Fitting a nanobody to an anti-sigma factor antagonist

A binder has to displace water from the surface it covers, which is easy over hydrocarbon side chains but costly over polar groups left without a partner. This site on an anti-sigma factor antagonist from Nonomuraea presented both kinds of surface, with leucines, isoleucines and aromatic rings lying beside hydroxyl groups and charges. All structures and outcomes described here are predictions from a model, and none was tested at the bench.

Target sequence: MAMLETVPAGRAGPSAPTIVHLSGEIDILTSKALRIQLLDALRSCTNTLIIDLSQVSFCDASGLTILIGIQNRARAMGIVLALTEPRPYMSRLLHITGLNRSFAMAT

Starting nanobody: QVQLVESGGGLVQPGGSLRLSCAASRSLSGVIVAGWYRQAPGKERESVASHYGNGFTRYADSVKGRFTISRDNAKNTVYLQMNSLKPEDTAVYYCTTLYSGDSGLSWGQGTQVTVSS

Computed backbone of the complex, before any changes:
């Protein structure tokens, strides 16, 4: 099951990003629950949502739809969505799908 | 909106082969991923094979070495060649696609594969 942990927006600044940490496998079994959790994170976000992928071990096609859907929702809300720390597997997946050009990357 | 029509399912003995086809109503040359899921009775749907836009493929561990996904862009068709079939491969097989701009997977109606002696 994919797990999401949110980090409070920065120490006092309203411009500090909201950071969420994903872990585990993002697949058809976990994607509905994960989508709900990410939408909740967007609702508490002011400017920027950063999704930390460092603990994500697997992502299938249904998982890609979650990332795409959250980006579409963030764009509609005027929130910048960025990804950070993809493992080599996720980095390659984003590259071969062309989605590395569709998402902002936080370095 | 893309429409996906699967064909090629049927009844086969263990050890046999089947080739599934999925005709897409939209060009596959722009697809992010085209793939196959399956759902056995009483179980959740699971990913079987995926074919990404640049030719990279991915398979569930349970089918590696036995199944091969491919596509023919000229015919807008995705294939699943299934060899060395086992009773546990019995399921409804669904074709899926994801294009840029989609909010979720598109699904076919499914084709039944039954592996029984």

Residues are numbered sequentially along each chain, without an antibody numbering scheme. In the starting model, CDR2 lay against the target's helical stretch from Y89 to T97, CDR3 covered target A61, S62 and T65, and CDR1 reached both patches. The nanobody's framework met target loop residues I28, L29 and D60. This design was the first lead, and each mutant was made from the current lead and compared with it.

1. The first mutant was L98->Q/L105->I, in CDR3. Both leucines had touched target T65, and L105 also covered target A61 and S62. Predicted binding was weaker, so the starting design remained the lead. No reliable pose emerged. A polar amide or a differently branched side chain may have fitted this patch less well, but the two effects could not be separated.

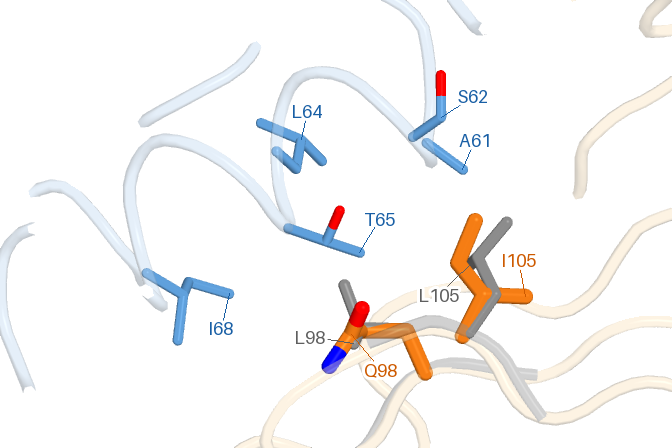
L98->Q/L105->I laid onto the earlier pose, with old side chains in gray, new ones in orange, and target residues including A61, S62 and T65 in blue. Only one of the repeated predictions is pictured each time, with dashes for its possible hydrogen bonds; the discussion ignores those that don't recur across predictions.

2. V33->I added one carbon to a CDR1 side chain that rested on target A61. The calculation disfavored it, and valine stayed. The mutant could not be placed with confidence, so crowding against the target helix is only a possible explanation.

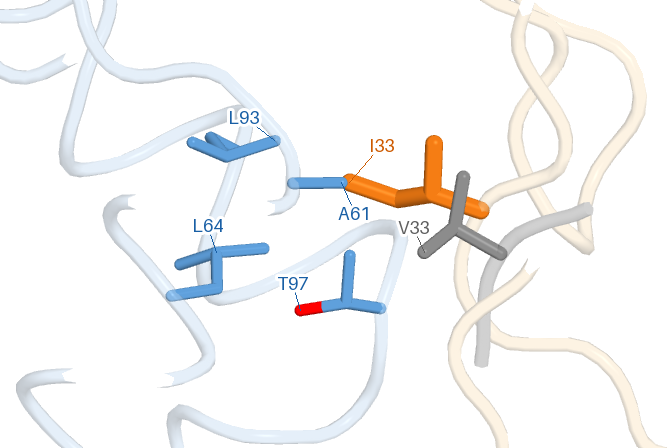
V33->I beside target A61, L64, L93 and T97.

3. L105->P put proline in place of the CDR3 leucine that spanned target A61, S62 and T65. This weakened predicted binding and was not kept. The binding geometry was uncertain. Proline has less reach than leucine and restricts the backbone, either of which could have disturbed the fit.

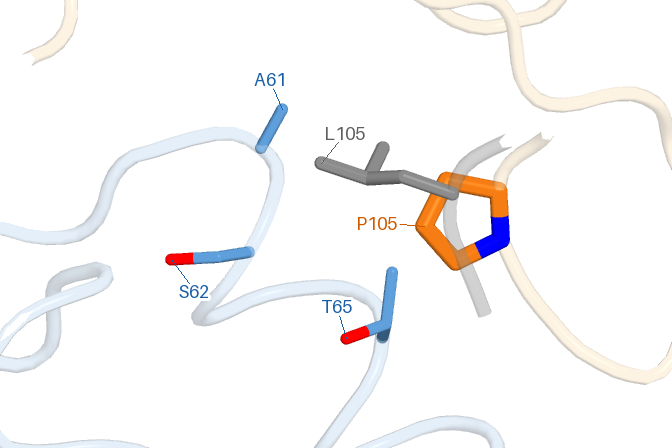
L105->P laid onto the earlier pose, with target A61, S62 and T65.

4. L105->G removed that same side chain from target A61, S62 and T65 altogether. The mutant was disfavored by the calculation, leaving the lead unchanged. It gave no dependable pose, but glycine offers no side chain for packing and makes a loop more flexible, both plausible costs.

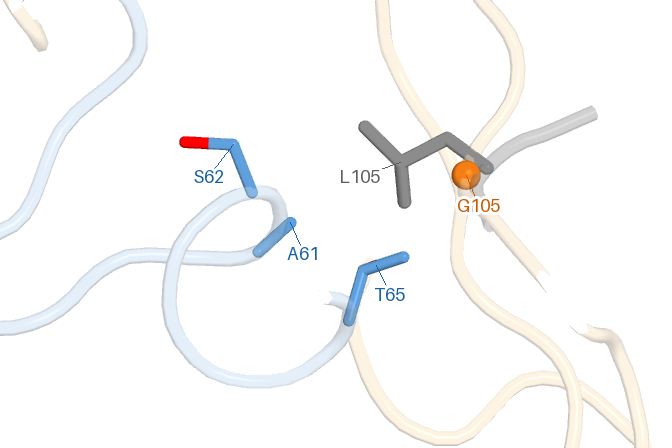
L105->G opposite target A61, S62 and T65.

5. Y52->F/F56->Y took a hydroxyl from one CDR2 ring and added one to another. Y52 had lain against target L93, I96 and T97, and F56 against target R92 and I96. Predicted binding was weaker, and both original residues stayed. With no trustworthy pose, neither substitution could be singled out, although simply keeping both positions aromatic was evidently not enough.

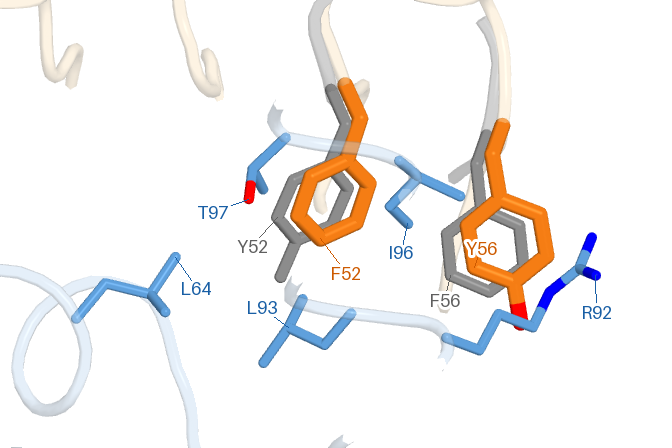
Y52->F/F56->Y with target R92, L93, I96 and T97.

6. Y52->N/L105->I altered the ring that covered target L93, I96 and T97, together with the leucine over target A61, S62 and T65. The calculation disfavored the pair, and it was dropped. New contacts could not be assigned. A small polar asparagine would probably cover the target's hydrocarbon side chains poorly, though the isoleucine may also have contributed.

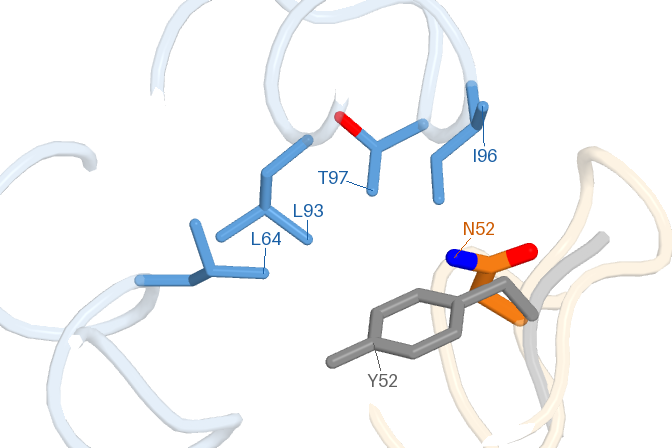
Y52->N laid onto the earlier pose, near target L64, L93, I96 and T97.

7. L105->F offered an aromatic ring to target A61, S62 and T65 in place of leucine. Predicted binding weakened, and leucine was retained. The model settled on no clear pose. Since glycine, proline and phenylalanine had each fared worse alone, this position seemed to need leucine's size and shape as well as its nonpolar character.

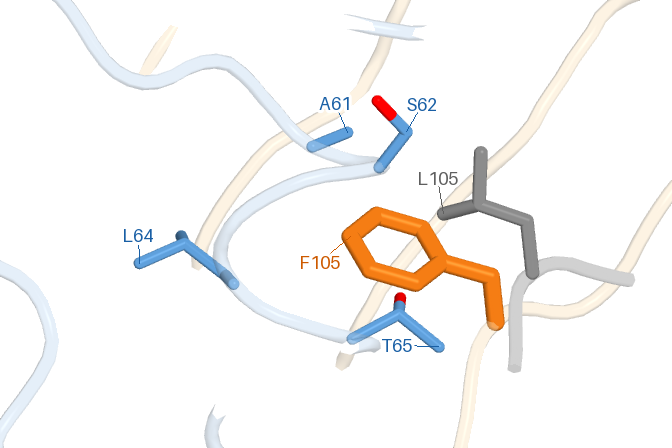
L105->F next to target A61, S62, L64 and T65.

8. I32->M replaced a branched CDR1 side chain that touched target T97 with a longer, unbranched one. Predicted binding was much stronger, and this mutant became the current lead. M32 kept the contact with target T97 and also reached target L99. Methionine's length and flexibility probably let it cover nonpolar surface beyond the reach of isoleucine, and the gain belonged to this substitution alone.

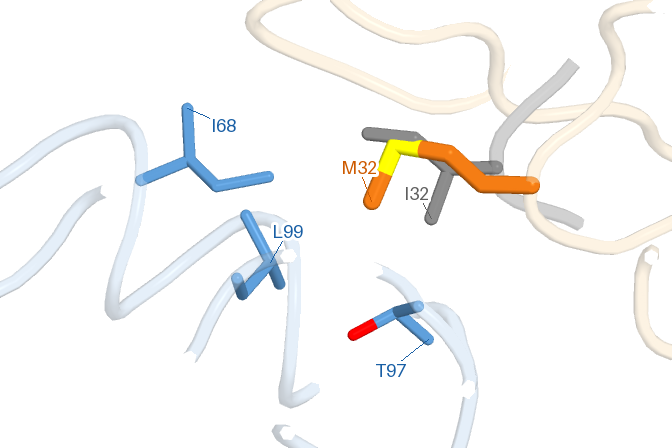
I32->M with target I68, T97 and L99.

9. G53->S/G55->D gave side chains to two CDR2 glycines, neither of which had made steady contact with the target. The calculation favored the pair, and both joined M32 in the current lead. S53 grazed target I96, while D55 formed a backbone hydrogen bond with target R92. Elsewhere, binder S47 now met target D60, and binder F56 reached target Y89. Replacing flexible glycines may have steadied the loop, and an acid may have suited the nearby arginine, but neither substitution was tested alone.

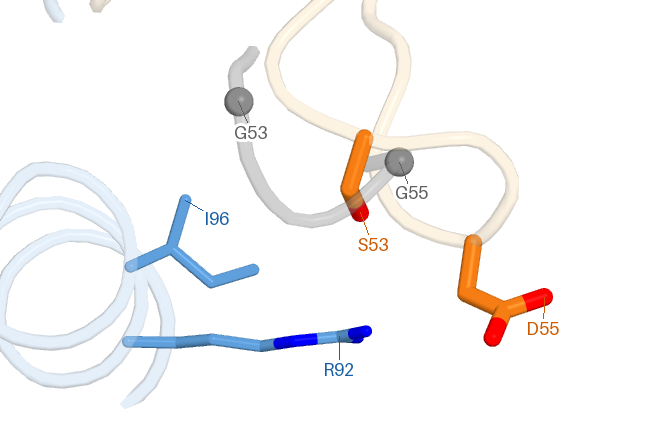
G53->S/G55->D near target R92 and I96, with the old binder laid onto the new pose.

10. L98->E/S103->D placed two acids in CDR3, where L98 had rested on target T65 and S103 had only brushed it. Predicted binding was far weaker, so the lead stood. No credible pose was obtained. One likely cost was removing water from a carboxylate where leucine had packed, although the aspartate could have shared the blame.

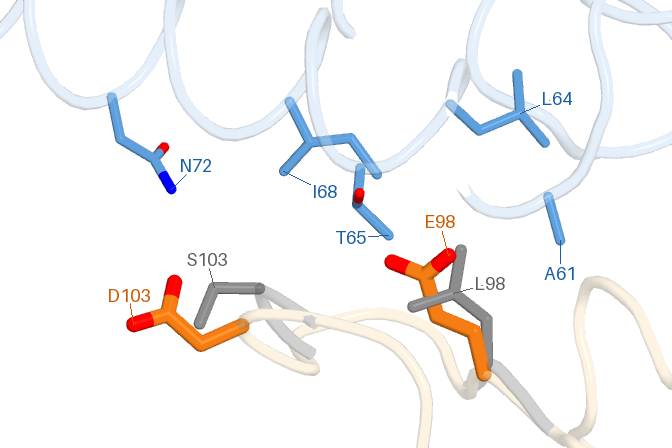
L98->E/S103->D laid onto the earlier pose, with target A61, T65, I68 and N72.

11. S53->M lengthened the CDR2 residue that lightly touched target I96. It was disfavored by the calculation, and serine stayed. Methionine made only the same glancing contact, so its extra nonpolar surface apparently bought no packing. The contacts did not explain why it did worse.

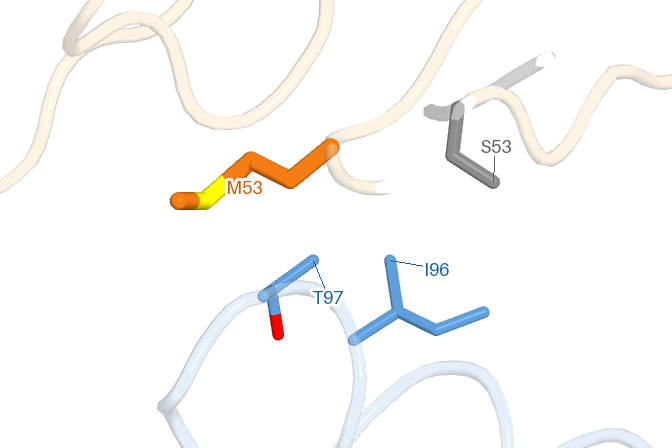
S53->M beside target I96 and T97.

12. L98->V/D102->L shortened the CDR3 leucine on target T65 and replaced an aspartate that skimmed target I68. The calculation strongly disfavored this mutant, and it was set aside. Yet V98 touched target A61 and T65, and L102 still skimmed target I68. Binder M32 also gained target I68, binder V33 gained target L64, and binder Y52 formed a hydrogen bond to the backbone of target C59. These contacts did not account for the loss, a reminder that touching more residues need not mean fitting better.

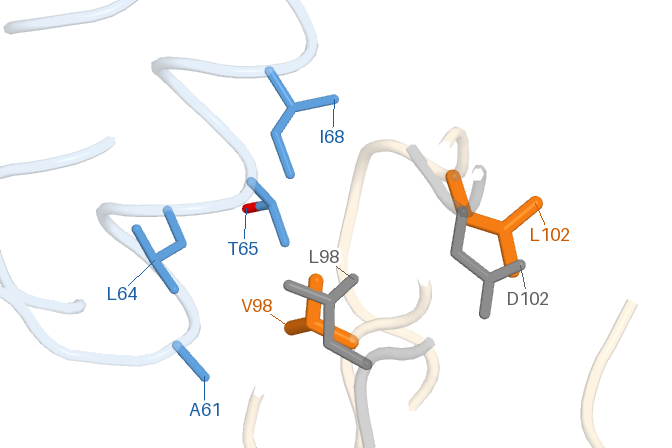
L98->V/D102->L with target A61, L64, T65 and I68.

13. S103->G/L105->P changed a CDR3 serine at the edge of target T65 and the leucine covering target A61, S62 and T65. Predicted binding became much weaker, and neither substitution was kept. The pose was unresolved. Proline had already been disfavored here in mutant 3, making it a likely contributor, while the part played by glycine remained unknown.

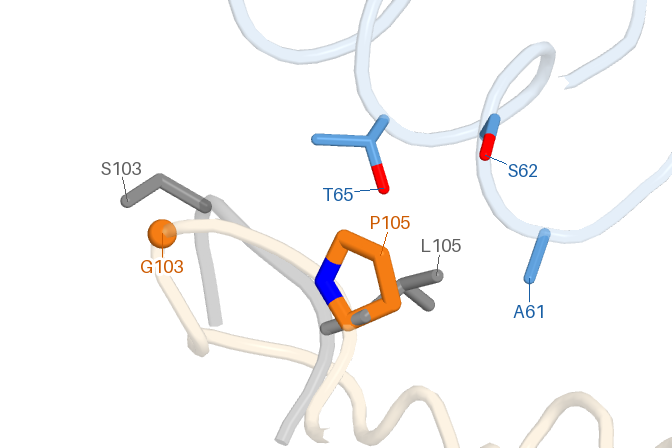
S103->G/L105->P facing target A61, S62 and T65.

14. N54->D/R58->V made CDR2 more negative. Binder N54 had touched target I96 at the start but by now had no steady contact, while binder R58 lay against target F58 and Y89. Predicted binding was stronger, and both substitutions entered the current lead. D54 had no steady partner either, and V58 retained only target F58, so added contacts could not explain the gain. A compact nonpolar group may have suited that ring, or the shift in charge may have helped near target R92.

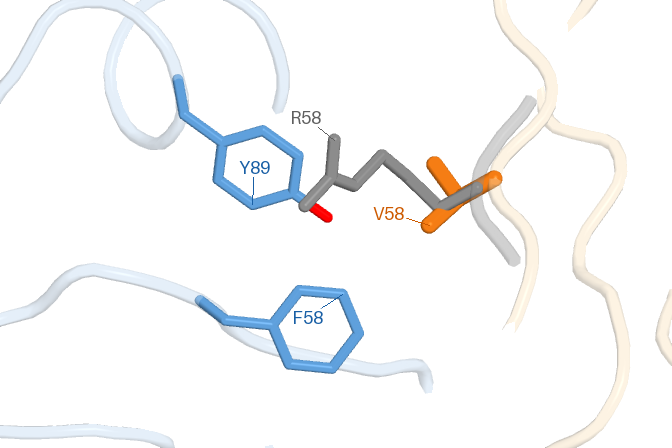
Binder R58->V with target F58 and Y89.

15. M32->H/F56->I changed the methionine on target T97 and L99, along with the ring that now spanned target Y89, R92, L93 and I96. The pair was strongly disfavored by the calculation, and the lead was unchanged. No pose was firm enough to interpret. Histidine is more polar and less pliable than methionine, and isoleucine lacks a broad flat face, so either could have cost packing.

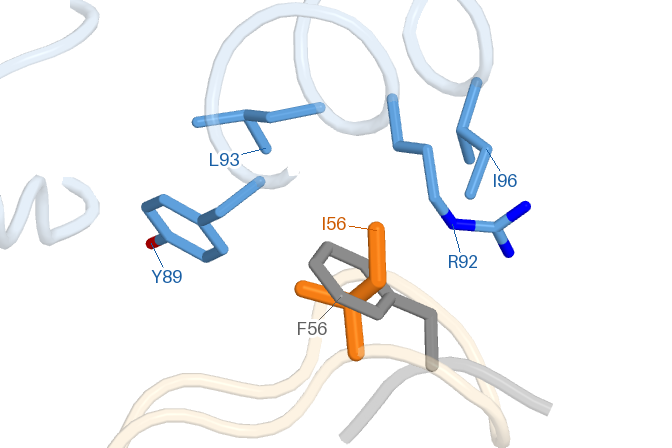
F56->I beside target Y89, R92, L93 and I96.

16. F56->D/V58->L exchanged the ring on target Y89, R92, L93 and I96 for an acid and enlarged the valine on target F58. Much weaker predicted binding ruled it out. The model could not place this mutant reliably. Any attraction between aspartate and target R92 was probably outweighed by the loss of the ring, though an effect of the leucine could not be excluded.

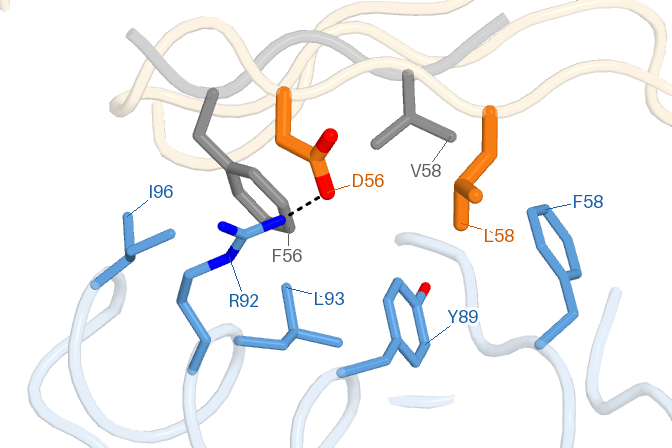
F56->D/V58->L with target F58, Y89, R92, L93 and I96.

17. Y52->F/F56->L used nonpolar replacements for both CDR2 rings. They had shared target L93 and I96, with Y52 also touching target T97 and F56 touching target Y89 and R92. The calculation strongly disfavored the mutant, and the lead was retained. Its contacts were uncertain. As in mutant 5, the tyrosine hydroxyl was lost while position 56 changed, so the hydroxyl, the phenyl ring or both may have mattered.

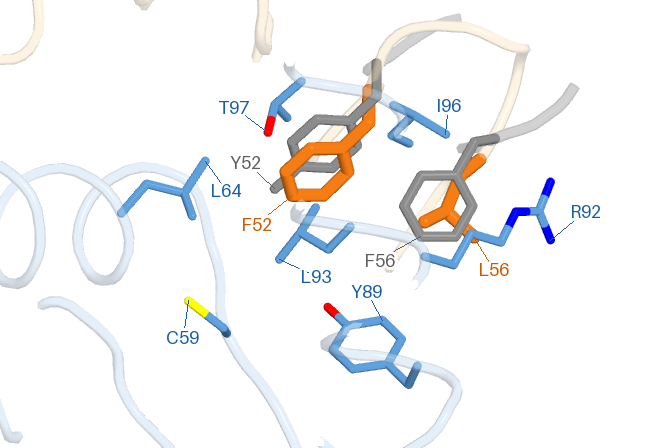
Y52->F/F56->L among target C59, Y89, R92, L93, I96 and T97.

18. L98->Y/D102->E enlarged two CDR3 residues, the leucine on target T65 and the aspartate just touching target I68. Predicted binding was weaker, and the pair was not adopted. Y98 reached target T65 and I68, whereas E102 had no steady contact. Binder M32 gained target I68 but lost target L99. The bulky ring may have shifted the fit enough to undo the contact that came with mutant 8, although the glutamate's role was not isolated.

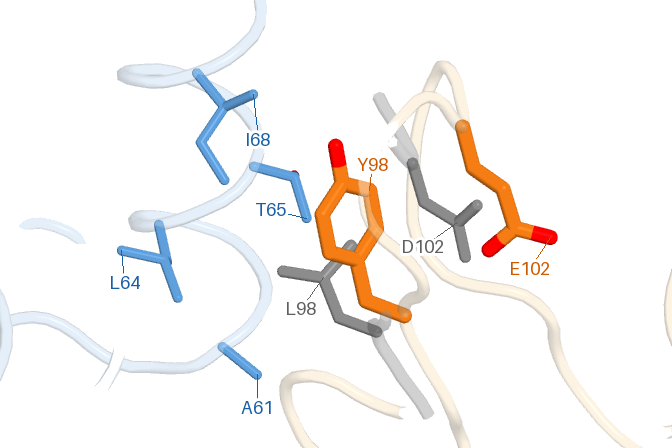
L98->Y/D102->E near target A61, L64, T65 and I68.

The best design overall was mutant 14, carrying I32->M/G53->S/N54->D/G55->D/R58->V. Its predicted binding was much stronger than that of the starting nanobody, and its interface was modelled with confidence.

Final nanobody: QVQLVESGGGLVQPGGSLRLSCAASRSLSGVMVAGWYRQAPGKERESVASHYSDDFTVYADSVKGRFTISRDNAKNTVYLQMNSLKPEDTAVYYCTTLYSGDSGLSWGQGTQVTVSS

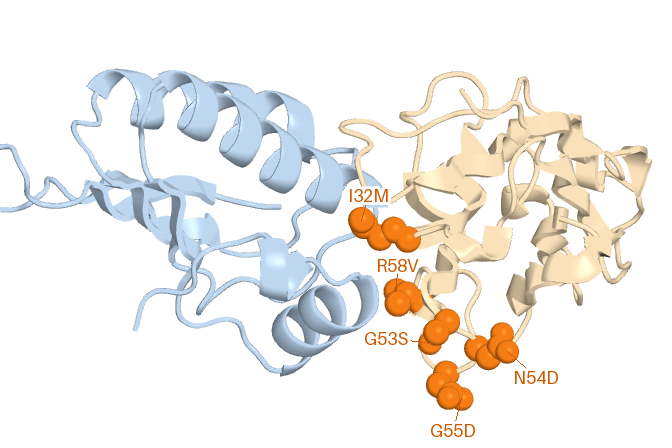
The whole final complex, with the target in pale blue, the binder in pale orange and the side chains that differ from the start as orange spheres.

The predictions favored a binder that covered the target's surface from Y89 to L99 with well-fitted, largely nonpolar side chains. Flexible methionine at binder position 32, reaching target T97 and L99, gave the clearest single gain. Binder Y52 and F56 covered the adjoining helix, and every mutant that changed either was disfavored, though always with two substitutions at once. Around these rings, the calculation favored binder S53 with D55, and D54 with V58, as pairs.

Over target A61, S62 and T65, the predictions preferred aliphatic side chains of modest size, namely binder V33, L98 and L105, although L98 was never varied alone. The framework completed the interface, with Y37, R45 and W107 on target I28, E44 on target L29 and S47 on target D60. Binder Y37 also made hydrogen bonds to target D60 and the backbone of target S62. Alternatives at these framework positions went untested.

The predictions argued against enlarging binder residues 33 or 53, replacing the CDR2 rings, and exchanging the CDR3 leucines for polar, charged, bulkier or smaller residues. At this site they favored a close match of shape over added bulk or hydrophobicity alone.